Interviewer: What surface does the binder cover on our target, a bacterial DUF4242 domain-containing protein?

Designer: A mostly helical face with adjoining loops, where many acidic side chains lie alongside hydrophobic ones. The binder is an antibody Fv. All structures and binding outcomes here are computed predictions, not measurements.

Interviewer: The target sequence is: MKNFMVTHTLKSDEAMDAPFQALETMSEADIRGAMKNEKASFQMQWNAGKADKVMFCWWKAESPEAIVETLGDMAQLFDNDIREMPNVYDFKD

The starting antibody, our first parent sequence, is: VH: EVQLVQSGAEVKKPGSSVKVSCKASGYTNRFYATSWVRQAPGQGLEWMGEIFHLFDTTYYAQKFQGRVTITADESTSTAYMELSSLRSEDTAVYYCARGSIWESALQYWGQGTLVTVSS VL: NFMLTQPHSVSESPGKTVTISCTRSSGSISSMSLQWYQQRPGSAPTTVIYRGKNRASGVPDRFSGSIDSSSNSASLTISGLKTEDEADYYCQSSDYIRRVAVFGGGTKLTVL

H: and L: mark its heavy and light chains, each numbered sequentially, and target residues have no prefix. In the first round, L:R99N replaces an arginine in CDR-L3 that forms a salt bridge with Asp73 and rests against Gln76. Does it improve affinity?

Designer: No, predicted affinity is steady, so the parent sequence stays. The asparagine hydrogen-bonds to Gln76, as does H:Tyr59, and H:Phe52 meets Asp73. These contacts may offset the lost salt bridge.

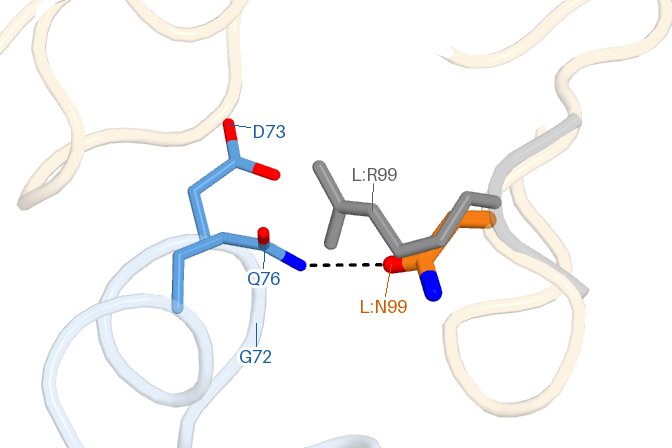
L:R99N, with the old side chain in gray, the new one in orange, and target residues Gly72, Asp73 and Gln76 in blue. Here and below, any dashes link polar atoms that lie close in one sampled model; the text follows the consensus of the predictions, so the two can differ.

Interviewer: In the same loop, L:Tyr96 lies against Glu69 and Gly72. Does L:Y96F leave binding intact?

Designer: Yes, predicted binding is essentially untouched. Phenylalanine covers the same residues, suggesting that the hydroxyl adds little. With no gain, we keep tyrosine.

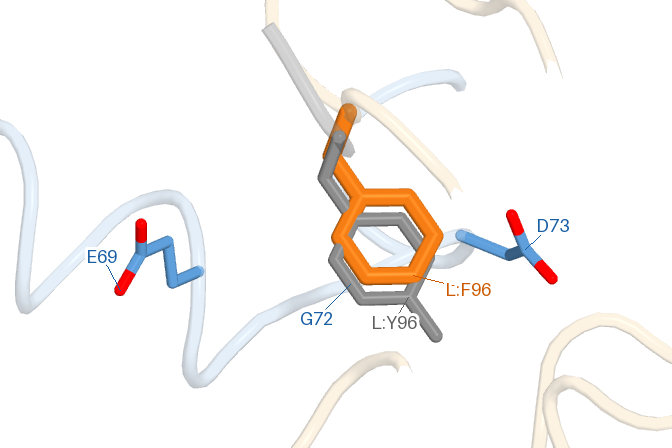
L:Y96F beside target Glu69, Gly72 and Asp73.

Interviewer: L:Ser31 in CDR-L1 makes hydrogen bonds to Glu38, including through backbone. What does L:S31N do to the strength of the complex?

Designer: Nothing notable in the model, and serine stays. Asparagine finds no lasting contact, so those bonds appear dispensable, perhaps because water can replace them.

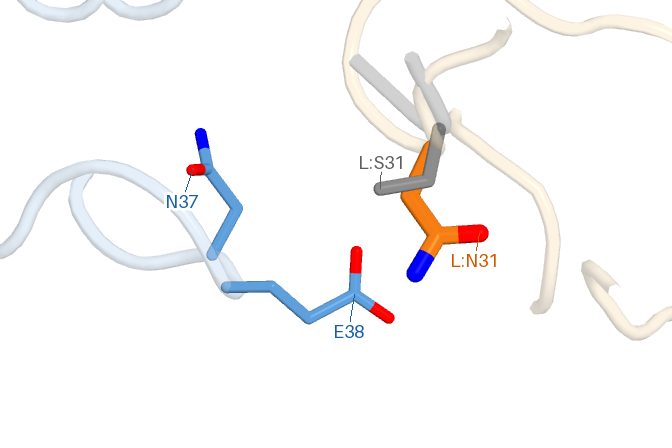
L:S31N near target Asn37 and Glu38.

Interviewer: H:Arg30 in CDR-H1 pairs with the charge of Glu14, while H:Trp102 in CDR-H3 touches Ala18, Pro19, Ala22, Met26 and Met74. Does H:R30S + H:W102V cost us anything?

Designer: Yes, a great deal of predicted binding is lost. The antibody cannot be placed reliably, so its new contacts are unknown. Serine has no charge, and valine is probably too small for that hydrophobic patch, but I cannot divide the blame.

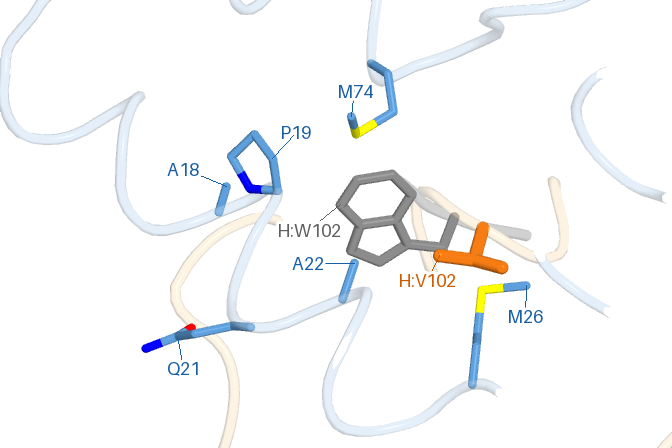
H:W102V among target Ala18, Pro19, Ala22, Met26 and Met74.

Interviewer: Return to L:Tyr96, against Glu69 and Gly72. Describe the change in predicted affinity from L:Y96E.

Designer: Predicted affinity falls sharply, with no trustworthy bound structure. Since phenylalanine is tolerated, the likely causes are losing the ring and bringing a negative charge toward Glu69 and Asp73.

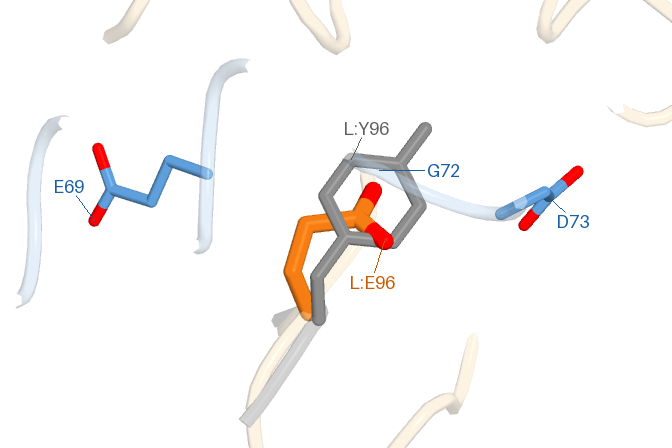
L:Y96E beside target Glu69, Gly72 and Asp73.

Interviewer: H:Phe31 in CDR-H1 lies along a helix, touching Glu14, Asp17, Ala18 and Gln21. Does H:F31H improve affinity?

Designer: No, predicted affinity drops. The binding geometry is uncertain, but the smaller, more polar histidine may cover that helix less well.

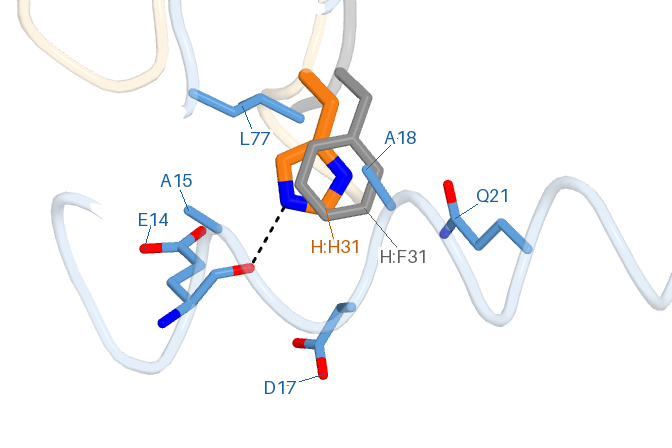
H:F31H with target Glu14, Asp17, Ala18 and Gln21.

Interviewer: H:Leu54 in CDR-H2 sits against Glu14 and Ala15. Does H:L54V leave binding intact?

Designer: No, it impairs predicted binding, and there is no dependable pose to inspect. Valine is also hydrophobic, but it is shorter and branches closer to the backbone, so it may not reach the helix.

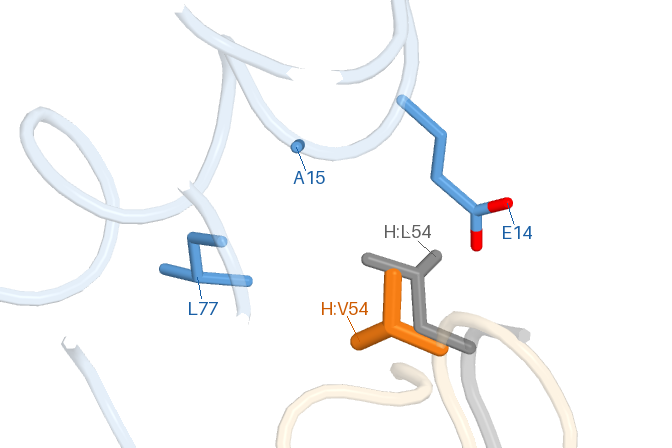
H:L54V near target Glu14, Ala15 and Leu77.

Interviewer: H:Asn29 in CDR-H1 hydrogen-bonds to Gln21. What does H:N29Q do to the strength of the complex?

Designer: It greatly weakens the modelled complex and leaves its arrangement in doubt. Glutamine keeps the amide, so perhaps its extra methylene misplaces that group or disturbs the loop. The parent sequence is still the starting one.

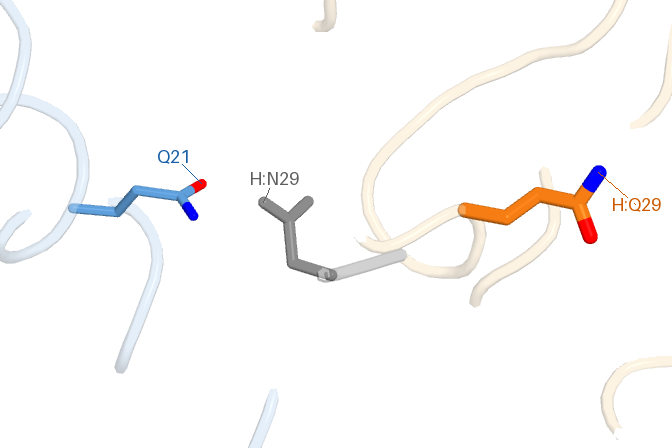
H:N29Q near target Gln21, with the variant laid onto the parent's pose.

Interviewer: H:Gly99 in CDR-H3 has no consistent contact with the target. Does H:G99K cost us anything?

Designer: No, it brings a large gain in predicted binding and becomes the parent sequence. The lysine forms a salt bridge with Asp73. That aspartate lies close to another negative charge, H:Glu50, so a positive group probably also eases their repulsion. Elsewhere, H:Tyr59 hydrogen-bonds to Gln76, L:Tyr50 meets Asp30, and H:Trp102 leaves Ala18 while gaining a hydrogen bond to Thr25.

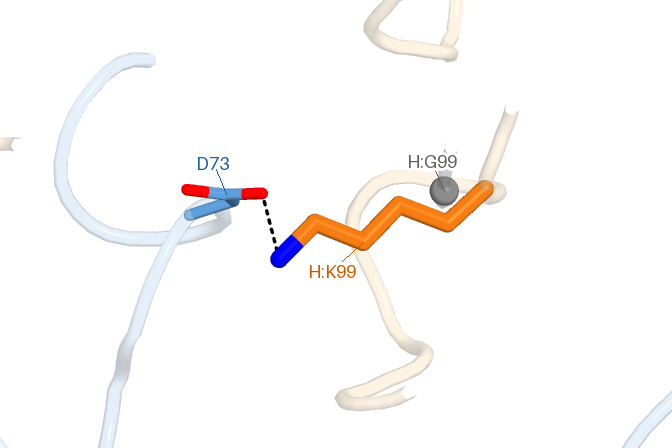
H:G99K beside target Asp73.

Interviewer: H:Trp102 now touches Gln21, Ala22, Met26 and Met74 besides bonding to Thr25, and H:Arg30 still pairs with Glu14. Describe the change in predicted affinity from H:R30T + H:W102V.

Designer: Predicted affinity falls steeply. Threonine hydrogen-bonds to Gln21 in place of the salt bridge, and valine reaches only Met26. H:Tyr59 loses its bond to Gln76, and L:Tyr50 leaves Asp30. Uncovering the hydrophobic patch is a plausible cause, though neither mutation is tested alone.

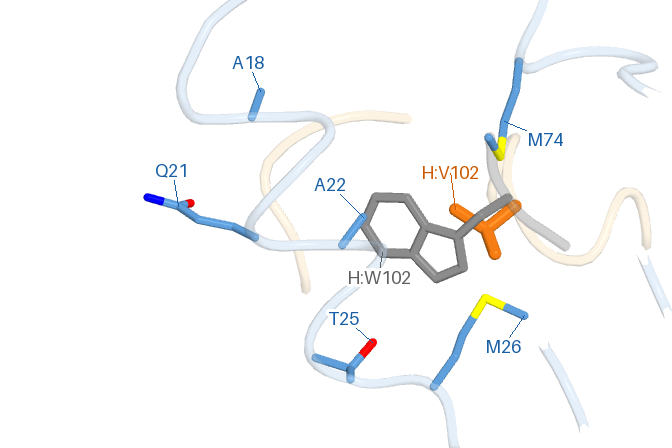
H:W102V among target Gln21, Ala22, Thr25, Met26 and Met74.

Interviewer: H:Lys99 has its salt bridge to Asp73. Does H:K99Y improve affinity?

Designer: No, predicted affinity drops a long way, so lysine stays. Tyrosine rests against Asp73 and hydrogen-bonds to it and Gln76, while the bonds from H:Tyr59 to Gln76 and H:Trp102 to Thr25 disappear. Even with H:Glu50 no longer close to Asp73, neutral hydrogen bonds seem a poor substitute for the charge pair.

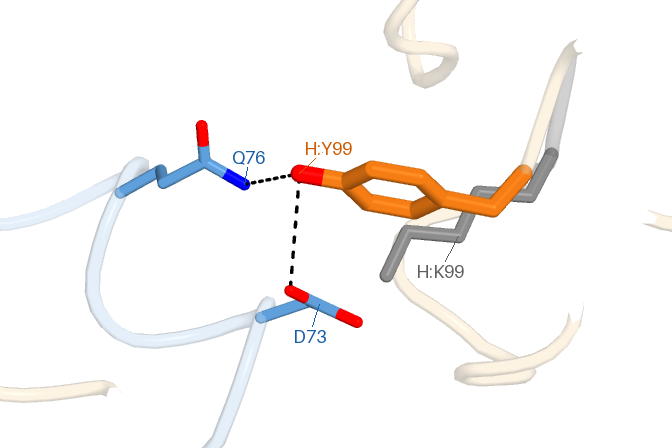
H:K99Y with target Asp73 and Gln76, the old binder laid onto the new pose.

Interviewer: H:Trp102 covers the patch around Met26 and bonds to Thr25, while L:Ile97 in CDR-L3 touches Glu65 and Val68. Does H:W102F + L:I97S leave binding intact?

Designer: No, it impairs predicted binding. Phenylalanine covers the same patch and adds Ala18, but lacks tryptophan's ring NH for hydrogen bonding. Serine makes no stable contact. Either loss, or both, could be responsible.

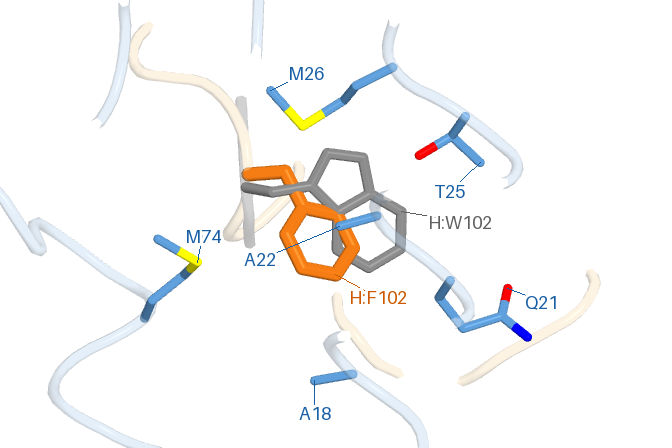
H:W102F among target Ala18, Ala22, Thr25, Met26 and Met74.

Interviewer: L:Ser30 in CDR-L1 hydrogen-bonds to Glu69. What does L:S30R do to the strength of the complex?

Designer: It weakens the modelled complex, so we keep serine. Arginine forms a salt bridge with Glu69, but also presses against Lys39. Repulsion from that lysine may outweigh the new pairing, even on a largely acidic surface.

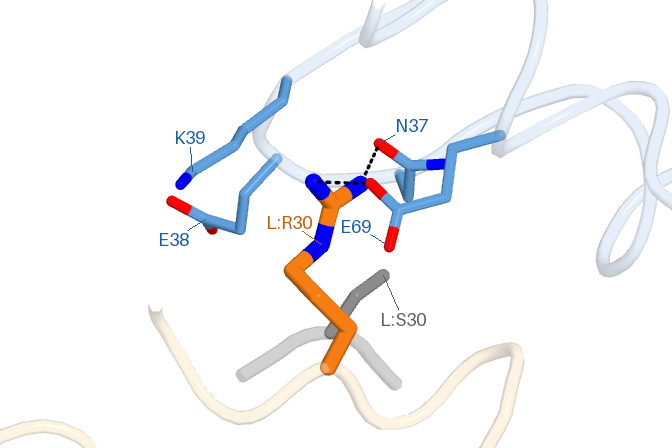
L:S30R near target Glu38, Lys39 and Glu69.

Interviewer: Further along that loop, L:Met32 contacts Ala34, Asn37 and Thr70. Does L:M32A cost us anything?

Designer: No, it gains predicted binding and joins H:G99K in the parent sequence. Alanine sits against Glu69, L:Ser33 hydrogen-bonds to that glutamate, and L:Ser28 and L:Ser30 meet Lys39, although L:Tyr50 loses its packing against Asp30. Removing bulk seems to let the loop settle more snugly on the target.

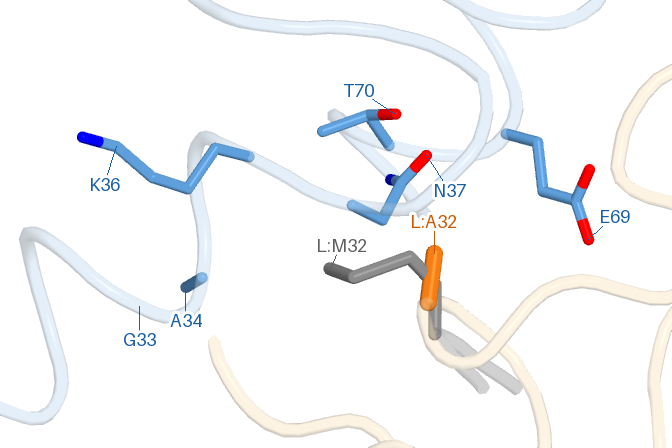
L:M32A with target Ala34, Asn37, Glu69 and Thr70.

Interviewer: In this parent's CDR-L3, L:Ser94 only grazes Glu69, and L:Arg99 hardly reaches Gln76. Describe the change in predicted affinity from L:S94K + L:R99N.

Designer: Predicted affinity rises, and both mutations are carried forward. The lysine forms a salt bridge with Asp73, L:Tyr96 also contacts that aspartate, and the asparagine just brushes Asp73 and Gln76. The new charge pair is a plausible reason, but the neutral round with L:R99N alone uses a different parent sequence, so the credit stays with the pair.

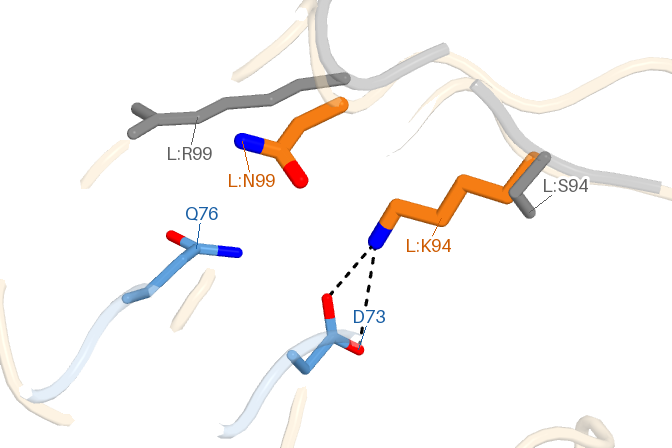
L:S94K + L:R99N beside target Asp73 and Gln76.

Interviewer: L:Ile97 still rests on Glu65 and Val68. Does L:I97V improve affinity?

Designer: No, predicted affinity is steady, and isoleucine stays. The shorter valine only skims Glu65, which suggests that full contact here contributes little.

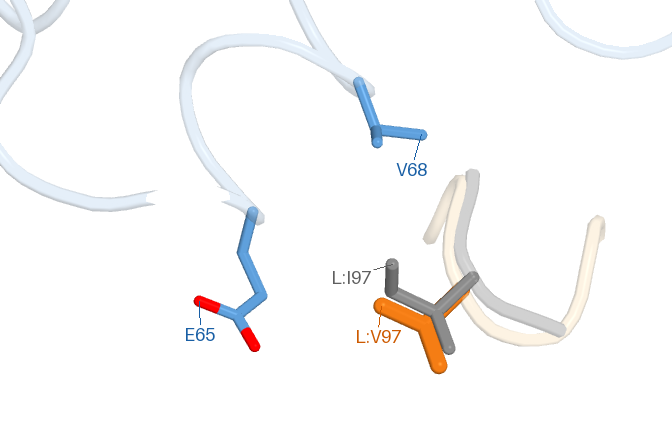
L:I97V near target Glu65 and Val68.

Interviewer: L:Ser30 now lies against Lys39. Does L:S30G leave binding intact?

Designer: Yes, predicted binding is about the same, so the parent sequence stands. Glycine has only slight contact with Glu38, Lys39 and Glu69. L:Tyr96 gains Val68, while L:Lys53 and L:Ile67 lose Glu38 and H:Asn29 loses its bond to Gln21. The contacts do not explain why those losses cost so little.

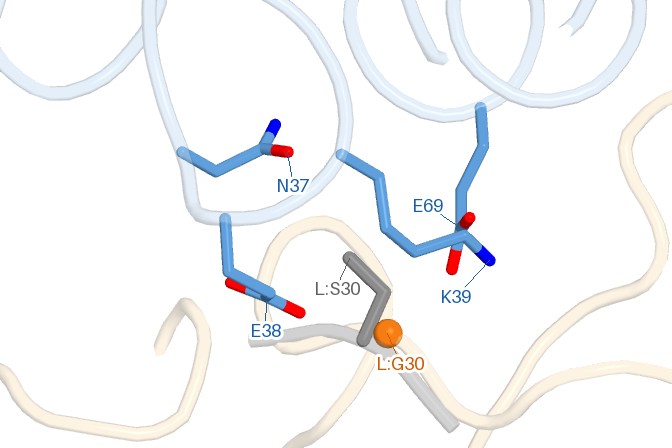
L:S30G near target Glu38, Lys39 and Glu69.

Interviewer: Which design comes out best overall?

Designer: The one carrying H:G99K + L:M32A + L:S94K + L:R99N, which is predicted to bind far better than the start. Its sequence is: VH: EVQLVQSGAEVKKPGSSVKVSCKASGYTNRFYATSWVRQAPGQGLEWMGEIFHLFDTTYYAQKFQGRVTITADESTSTAYMELSSLRSEDTAVYYCARKSIWESALQYWGQGTLVTVSS VL: NFMLTQPHSVSESPGKTVTISCTRSSGSISSASLQWYQQRPGSAPTTVIYRGKNRASGVPDRFSGSIDSSSNSASLTISGLKTEDEADYYCQSKDYIRNVAVFGGGTKLTVL

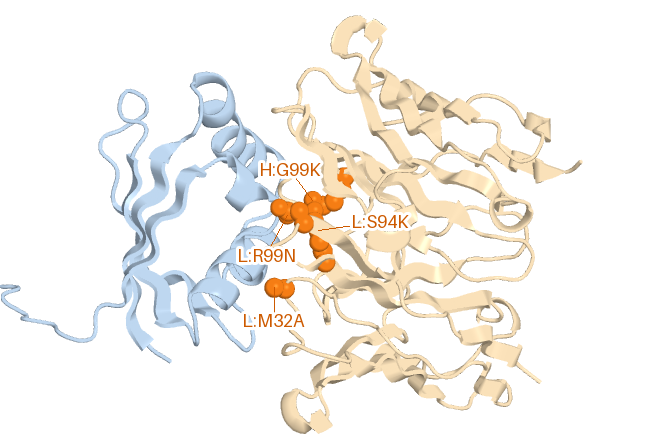
The final complex, with the target in pale blue, the binder in pale orange, and side chains that differ from the start as orange spheres.

Interviewer: What does this target want from a binder?

Designer: The predictions favor positive charge directed at Asp73, supplied by H:Lys99 and L:Lys94, with the clearest evidence for H:Lys99. They also favor the small L:Ala32, which appears to let CDR-L1 fit against Glu69 and Lys39.

Around those, they favor broad hydrophobic side chains: H:Phe31 and H:Leu54 along the helix bearing Glu14, and tyrosine or phenylalanine at L:96 over Glu69 and Gly72. H:Trp102 looks worth keeping against Met26 and Met74, although that evidence comes only from paired mutations. At H:29, the short amide of asparagine is strongly preferred to glutamine.

There is some freedom at the light-chain contacts, where L:S30G, L:S31N, L:I97V and L:R99N each leave predicted binding about level. The predictions argue against an acid at L:96, an arginine at L:30 beside Lys39, trading the charge at H:99 for neutral hydrogen bonds, and shrinking the heavy chain's hydrophobic contacts.